# Shaping a minibinder against a SLOG family protein

The target is a SLOG family protein from Methylobacteriaceae: MRKPLRVLVCGGRDFNRHVVVYDALTELQDERGPIEVVIAGRHPGEDPNGADYWAESWSFMQRVPFYGFPARWGDINHPDALVRRRSDGTLYDAKAGPRRNQRMIEEGRPTICVALPGGRGTADMVRRARAAGIEVREISGRAALADQEKGETAPAPSTSTTARGRDHAG

The starting binder has 64 residues: MKLEARDIFRYPLETRPKIFAKVREAYDKSTGDPDGDVEKTEEIQEEMMDLFLRLLEEEEEEEQ

The site has two main parts. A target helix presents Y53, W54, E56, F60 and M61 to the binder's second and third helices, while a target strand, F66 to F69, pairs with binder residues 38 to 40. The target's R42, R63, R72 and R103 ring the site with positive charge.

All structures and binding outcomes here are computed rather than measured. Each mutant makes its substitutions in the incumbent, the best binder so far, and is judged against it.

## The helical face and the strand beside it

True or false: Y11D/R24K/M48V changes binding very little? False; predicted binding deteriorates sharply. Binder residue 11 leaves target Y22 for M61, and the binder shifts. K24 keeps the salt bridge to target E56, and V48 still meets target F60. Lost aromatic packing may matter, but no one substitution can be blamed.

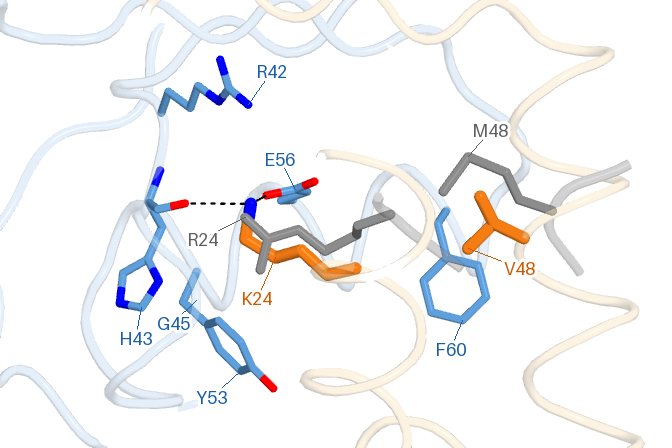
R24K and M48V near target H43, E56 and F60, with old side chains in gray, new ones in orange and target residues in blue. Here and below, any dashes link polar atoms that lie close in one sampled model; the text counts only contacts that most of the models share.

Does E14S/V38A/E42K improve binding? No, the prediction is far worse, with no reliable placement of the binder. In the incumbent, E14 rests on target H18 and W54, V38 on target R42 and F66, and E42 on target R63 and P65. Shorter side chains probably give up packing, and lysine may repel the target's R63.

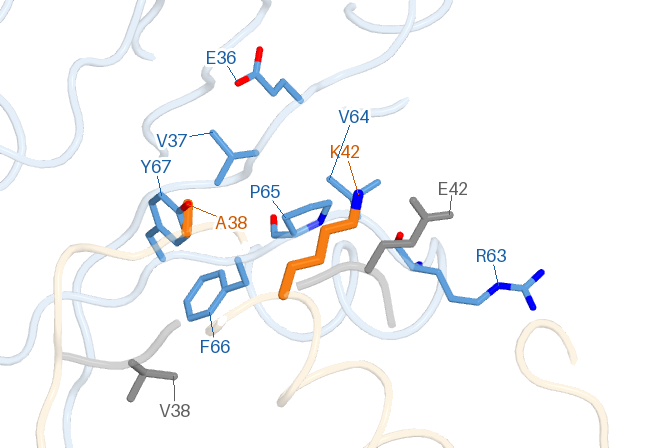
V38A and E42K, overlaid on the incumbent's pose near target R63, P65 and F66.

Following E14K/F20V/F52W, how does the binder compare with the incumbent? It is predicted to bind far worse, and no convincing complex forms. Besides reversing a charge, this mutant alters both phenylalanines that meet target F60. Valine may leave a gap and tryptophan may crowd the site, though their effects cannot be separated.

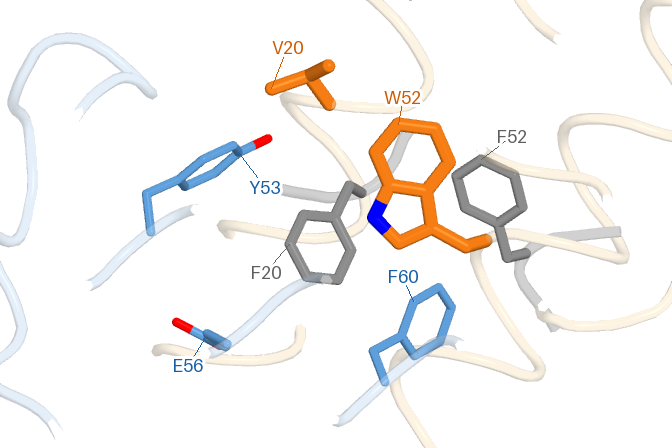
F20V and F52W, overlaid on the incumbent's pose near target Y53, E56 and F60.

Could E39R cost the binder some of its grip? No, the modelled grip tightens. The glutamate lay against target Y67, whereas arginine covers both Y67 and F69 and forms a salt bridge with target E107. Replacing an acid with a long side chain that can lie along aromatic rings seems to outweigh the nearness of target R103. E39R joins the incumbent.

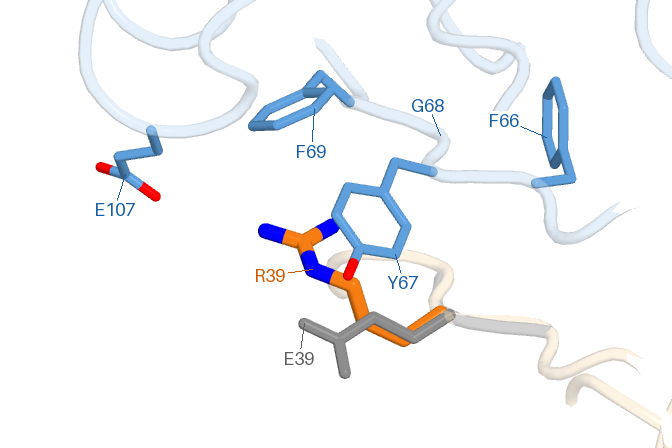
E39R beside target Y67, F69 and E107.

Should we expect A5P to boost binding? No, expect essentially no change. Alanine in the binder's first helix has no lasting target contact at this stage. Proline reaches target R63, but that touch apparently adds little, and alanine stays.

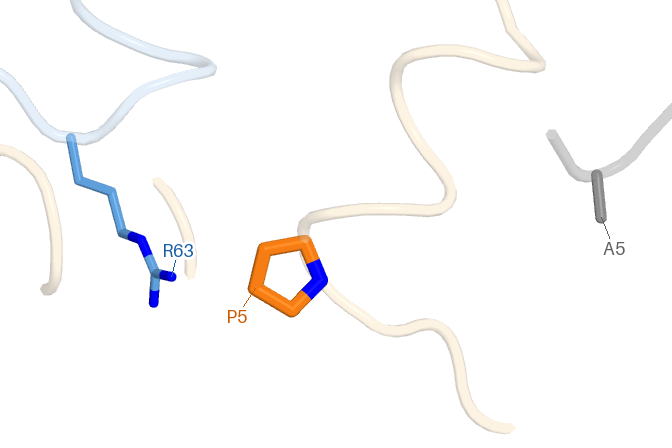
A5P beside target R63, with the old binder overlaid on the new pose.

True or false: R24D/D33E/K40E leaves binding much as it was? False; computed binding falls steeply, and the binder finds no dependable position. Its R24 and K40 both formed salt bridges with target E56, while D33 only grazed target R72. Putting acids where the bases were plausibly turns attraction into repulsion, although neither reversal is tested alone.

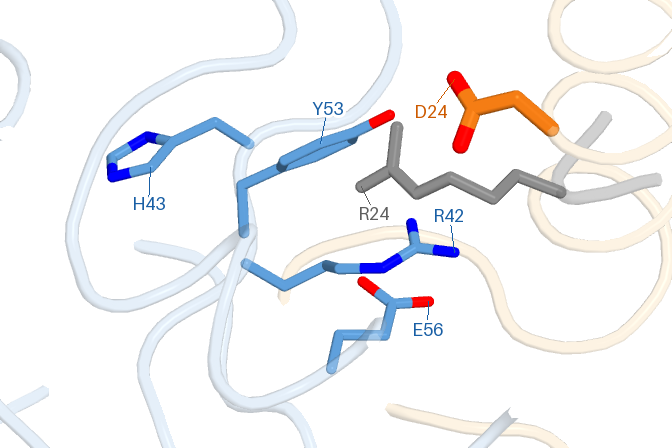
R24D, overlaid on the incumbent's pose near target R42, Y53 and E56.

Does M48N improve binding? No, it is predicted to be roughly neutral. Asparagine sits against target F60 as methionine did, suggesting that this contact does not need a long, greasy side chain. The incumbent is unchanged.

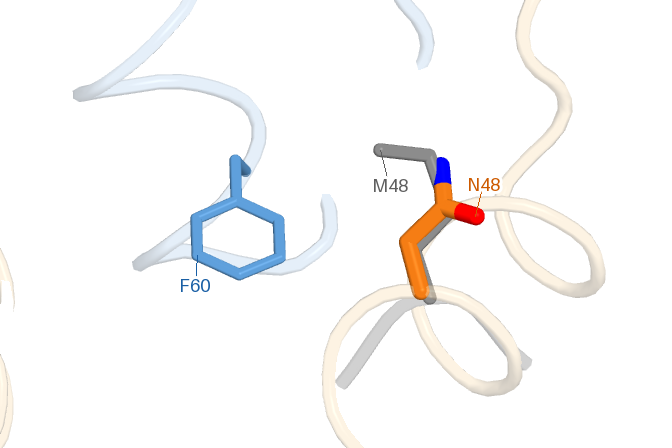
M48N beside target F60.

Following P12L/G36D/R39H, how does the binder compare? Its modelled binding is far worse, and it sits differently on the target. H39 keeps target Y67 but loses F69 and the bridge to E107, while neighbouring V38 loses packing against target F66 and G68. Binder residue 12 stays out of steady contact and residue 36 remains marginal, so a loosened strand is one plausible explanation.

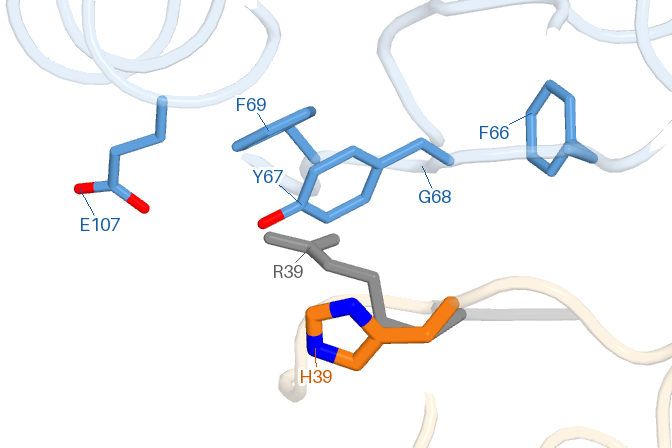
R39H beside target Y67, F69 and E107.

Could P12L/F20L/D35G cost the binder some grip? Yes, the predicted grip loosens. F20 spanned target Y53, S57 and F60, but leucine reaches only F60, and the binder's R39 also loses target F69 and E107. L12 makes no lasting contact. A new backbone hydrogen bond from G35 to target R72 apparently cannot make up the difference.

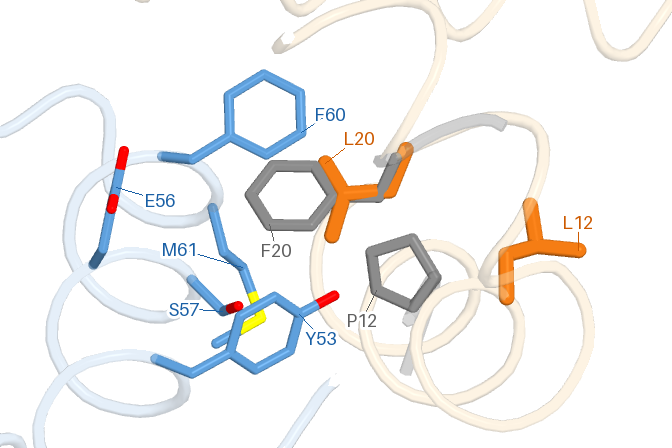
F20L and P12L, shown with target Y53, S57, F60 and M61.

## Along the target helix and the loop after it

Should we expect E42G/Q45K/M49Q to boost binding? No, expect a steep decline, with no trustworthy bound structure. E42 was peripheral, but Q45 hydrogen-bonded to target S59 and the V64 backbone, and M49 lay against target F60 and R63. The mutant probably disturbs polar and nonpolar contacts together, and glycine may also weaken the binder's helix.

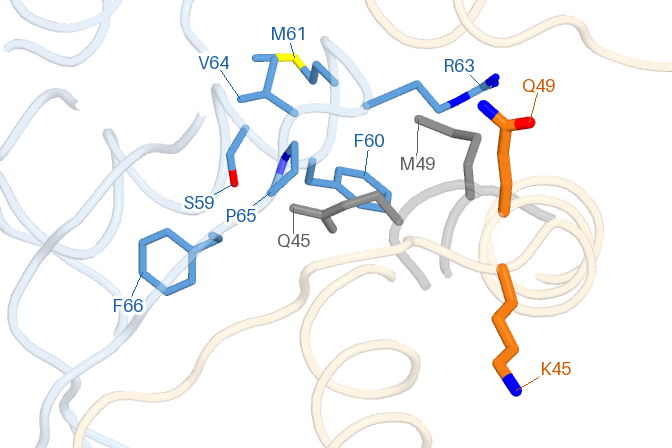
Q45K and M49Q, overlaid on the incumbent's pose near target S59, F60, R63 and V64.

True or false: Q45R alone changes binding very little? False; predicted binding deteriorates greatly. Arginine keeps the hydrogen bond to the target's V64 backbone but loses the one to S59, and leans on target F60 instead of R63. The binder shifts, and its D37 loses a salt bridge to target R103. Glutamine's compact, neutral amide can both donate and accept hydrogen bonds, which likely suits this spot.

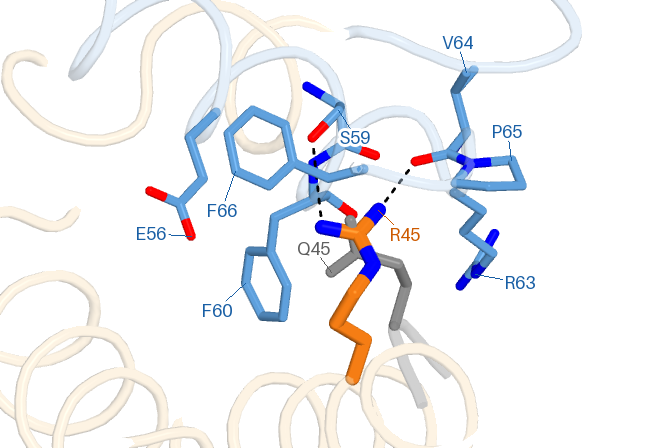
Q45R among target S59, F60, R63 and V64.

Does P17L/G36A/M48N improve binding? Yes, in the prediction it does. Proline had no stable contact, whereas L17 nestles against target W54 and M61, and the binder's F9 now reaches M61 too. A36 only brushes target P70, and N48, neutral on its own, stays on target F60. Extra hydrophobic burial is an appealing explanation, but P17L is not tested separately. All three substitutions enter the incumbent.

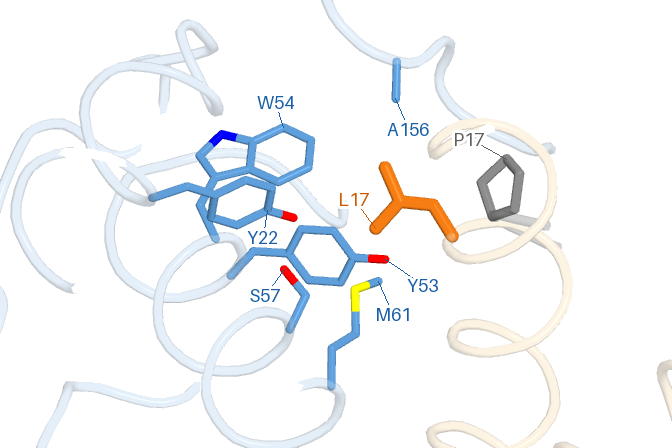
P17L near target W54 and M61, with the old binder overlaid on the new pose.

Following A21M/K40Y/Q45E, how does the binder compare? It is computed to bind far worse. M21 gains packing on target E46 and Y53, and Y40 keeps the strand pairing while trading a salt bridge with target E56 for hydrogen bonds to R42 and E56. E45, however, loses glutamine's hydrogen bonds to target S59 and V64. That fits a carboxylate's inability to donate them, though the other substitutions may share the blame.

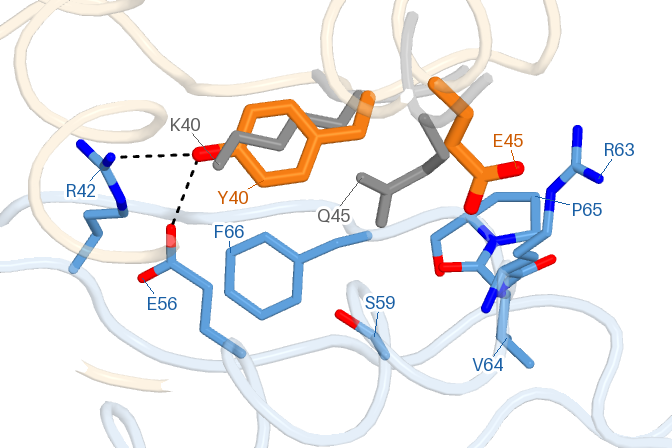
K40Y and Q45E near target R42, E56, S59 and V64.

## The strand pairing and its surroundings

Could R39L cost the binder some grip? Yes, the modelled grip loosens. Arginine lay against target Y67. Leucine leaves that ring for target R42 and makes a backbone hydrogen bond with G68, while the binder's V38 loses its own contact with R42. A branched aliphatic side chain seems to settle the strand less favorably.

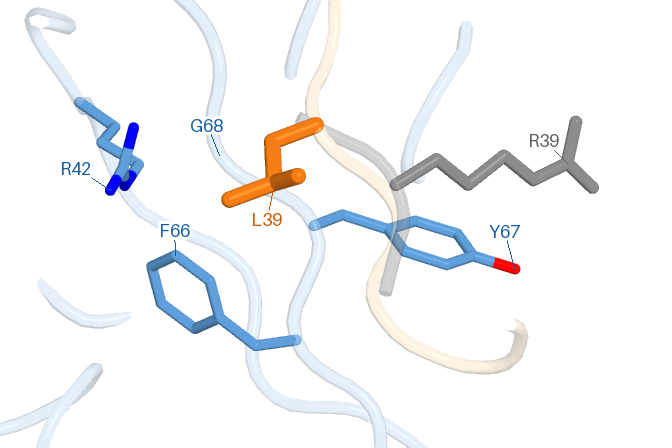
R39L near target R42, Y67 and G68.

Should we expect T41S to boost binding? No, expect about the same. Both threonine and serine merely skim target P65, so the missing methyl group probably has little to do at the interface. Threonine stays.

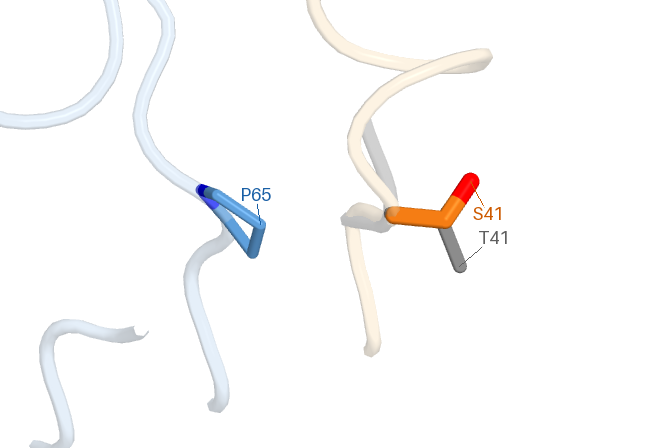
T41S beside target P65.

True or false: F9H/R24K/A36G makes little difference to binding? False; predicted binding weakens. H9 gives up phenylalanine's contact with target M61. K24 preserves the bridge to target E56, but loses arginine's packing on Y53 and its hydrogen bond to the H43 backbone. Glycine may also loosen the binder's loop, where D35 and D37 lose contacts with target R72. Any of these could contribute.

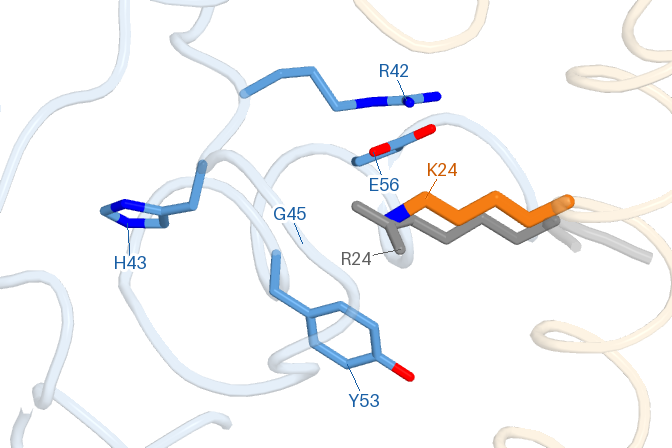
R24K near target R42, H43, Y53 and E56.

Does R39Y improve binding? No, the prediction is roughly neutral, so arginine stays. Tyrosine keeps the contact with target Y67 and adds F69. In this incumbent R39 no longer bridges to target E107, so a broad side chain lying on Y67 may matter more than positive charge.

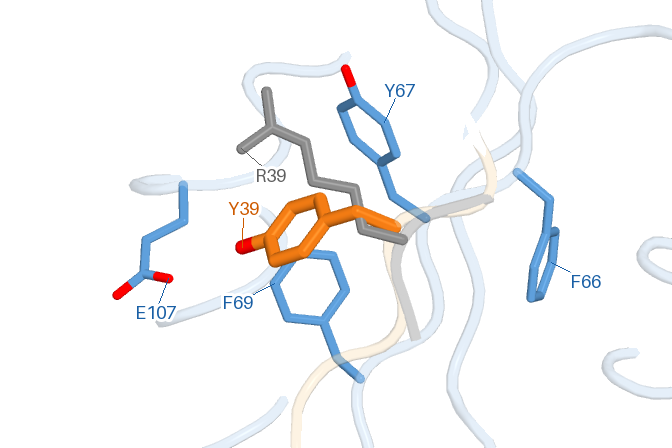
R39Y beside target Y67, F69 and E107.

Following F20Y, how does the binder compare with the incumbent? It is predicted to bind comparably. Either ring covers target Y53, E56, S57 and F60, and the added hydroxyl finds no new partner. The ring appears to do the work, and phenylalanine is retained.

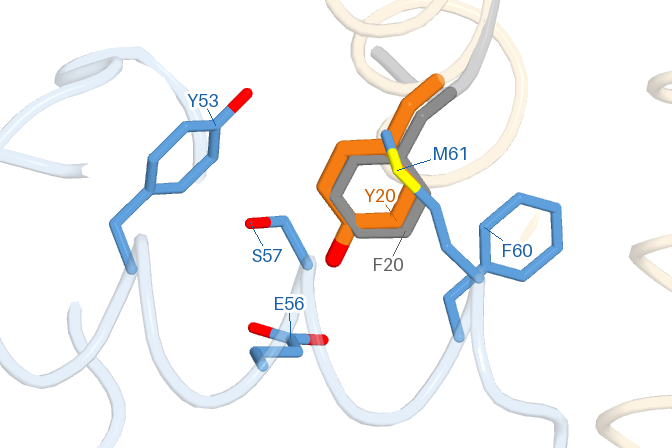
F20Y against target Y53, E56, S57 and F60.

Could I8K/D28W/V38E cost the binder some grip? Yes, the computed grip loosens drastically, and the binder moves. K8 loses isoleucine's contact with target M61, and W28 exchanges a salt bridge with target R42 for packing on P44. E38 loses valine's packing on target R42, F66 and G68, along with the backbone hydrogen bond to G68. Charges probably fit these nonpolar positions poorly, though the lost bridge may count too.

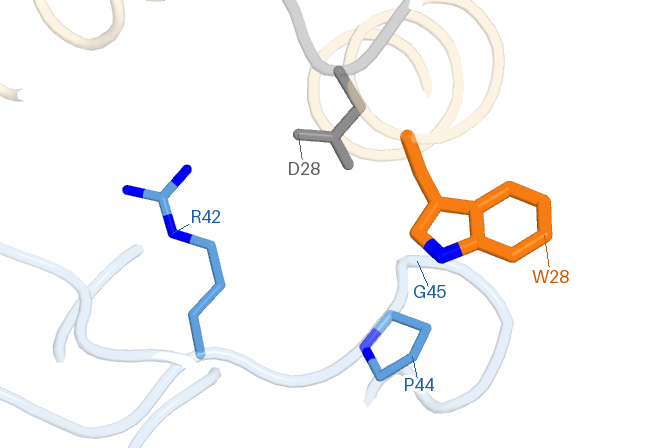
D28W near target R42, P44 and G45.

## The whole interface

The best design carries P17L/G36A/E39R/M48N and is predicted to bind far better than the starting binder, with a confidently modelled interface.

Its sequence is: MKLEARDIFRYPLETRLKIFAKVREAYDKSTGDPDADVRKTEEIQEENMDLFLRLLEEEEEEEQ

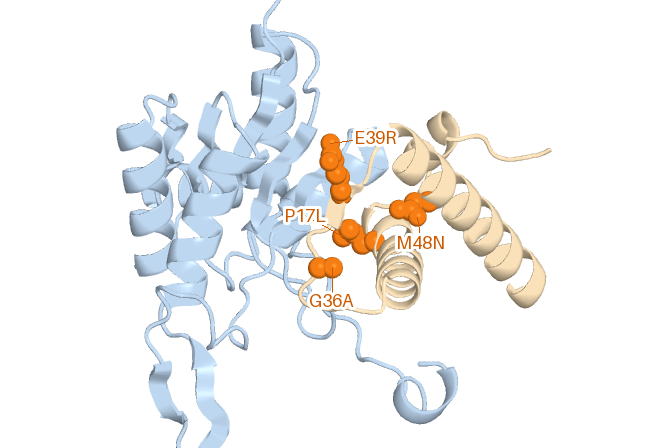
The final complex, with the target in pale blue, the binder in pale orange and side chains that differ from the start as orange spheres.

Against the target helix, the predictions favor a broad hydrophobic cover. That means an aromatic ring, phenylalanine or tyrosine, at binder position 20, with M49 and F52 on target F60 and I8, F9, L13 and L17 around target M61. They also favor R24 and K40 facing target E56, and D28 facing target R42. Most of this evidence comes from combined substitutions or modelled contacts, so the pattern is firmer than any single assignment.

The clearest individual preferences are at binder positions 45 and 39. Position 45 favors glutamine, hydrogen-bonded to target S59 and the V64 backbone. Position 39 favors arginine or tyrosine against target Y67, next to a nonpolar V38 that helps pair the strands. Binder positions 5, 41 and 48 tolerate proline, serine and asparagine, respectively. The predictions argue against a charged residue at 45 and glutamate or leucine at 39 and, more tentatively, against acids facing target E56, a smaller side chain at 20, and shrinking or charging position 38.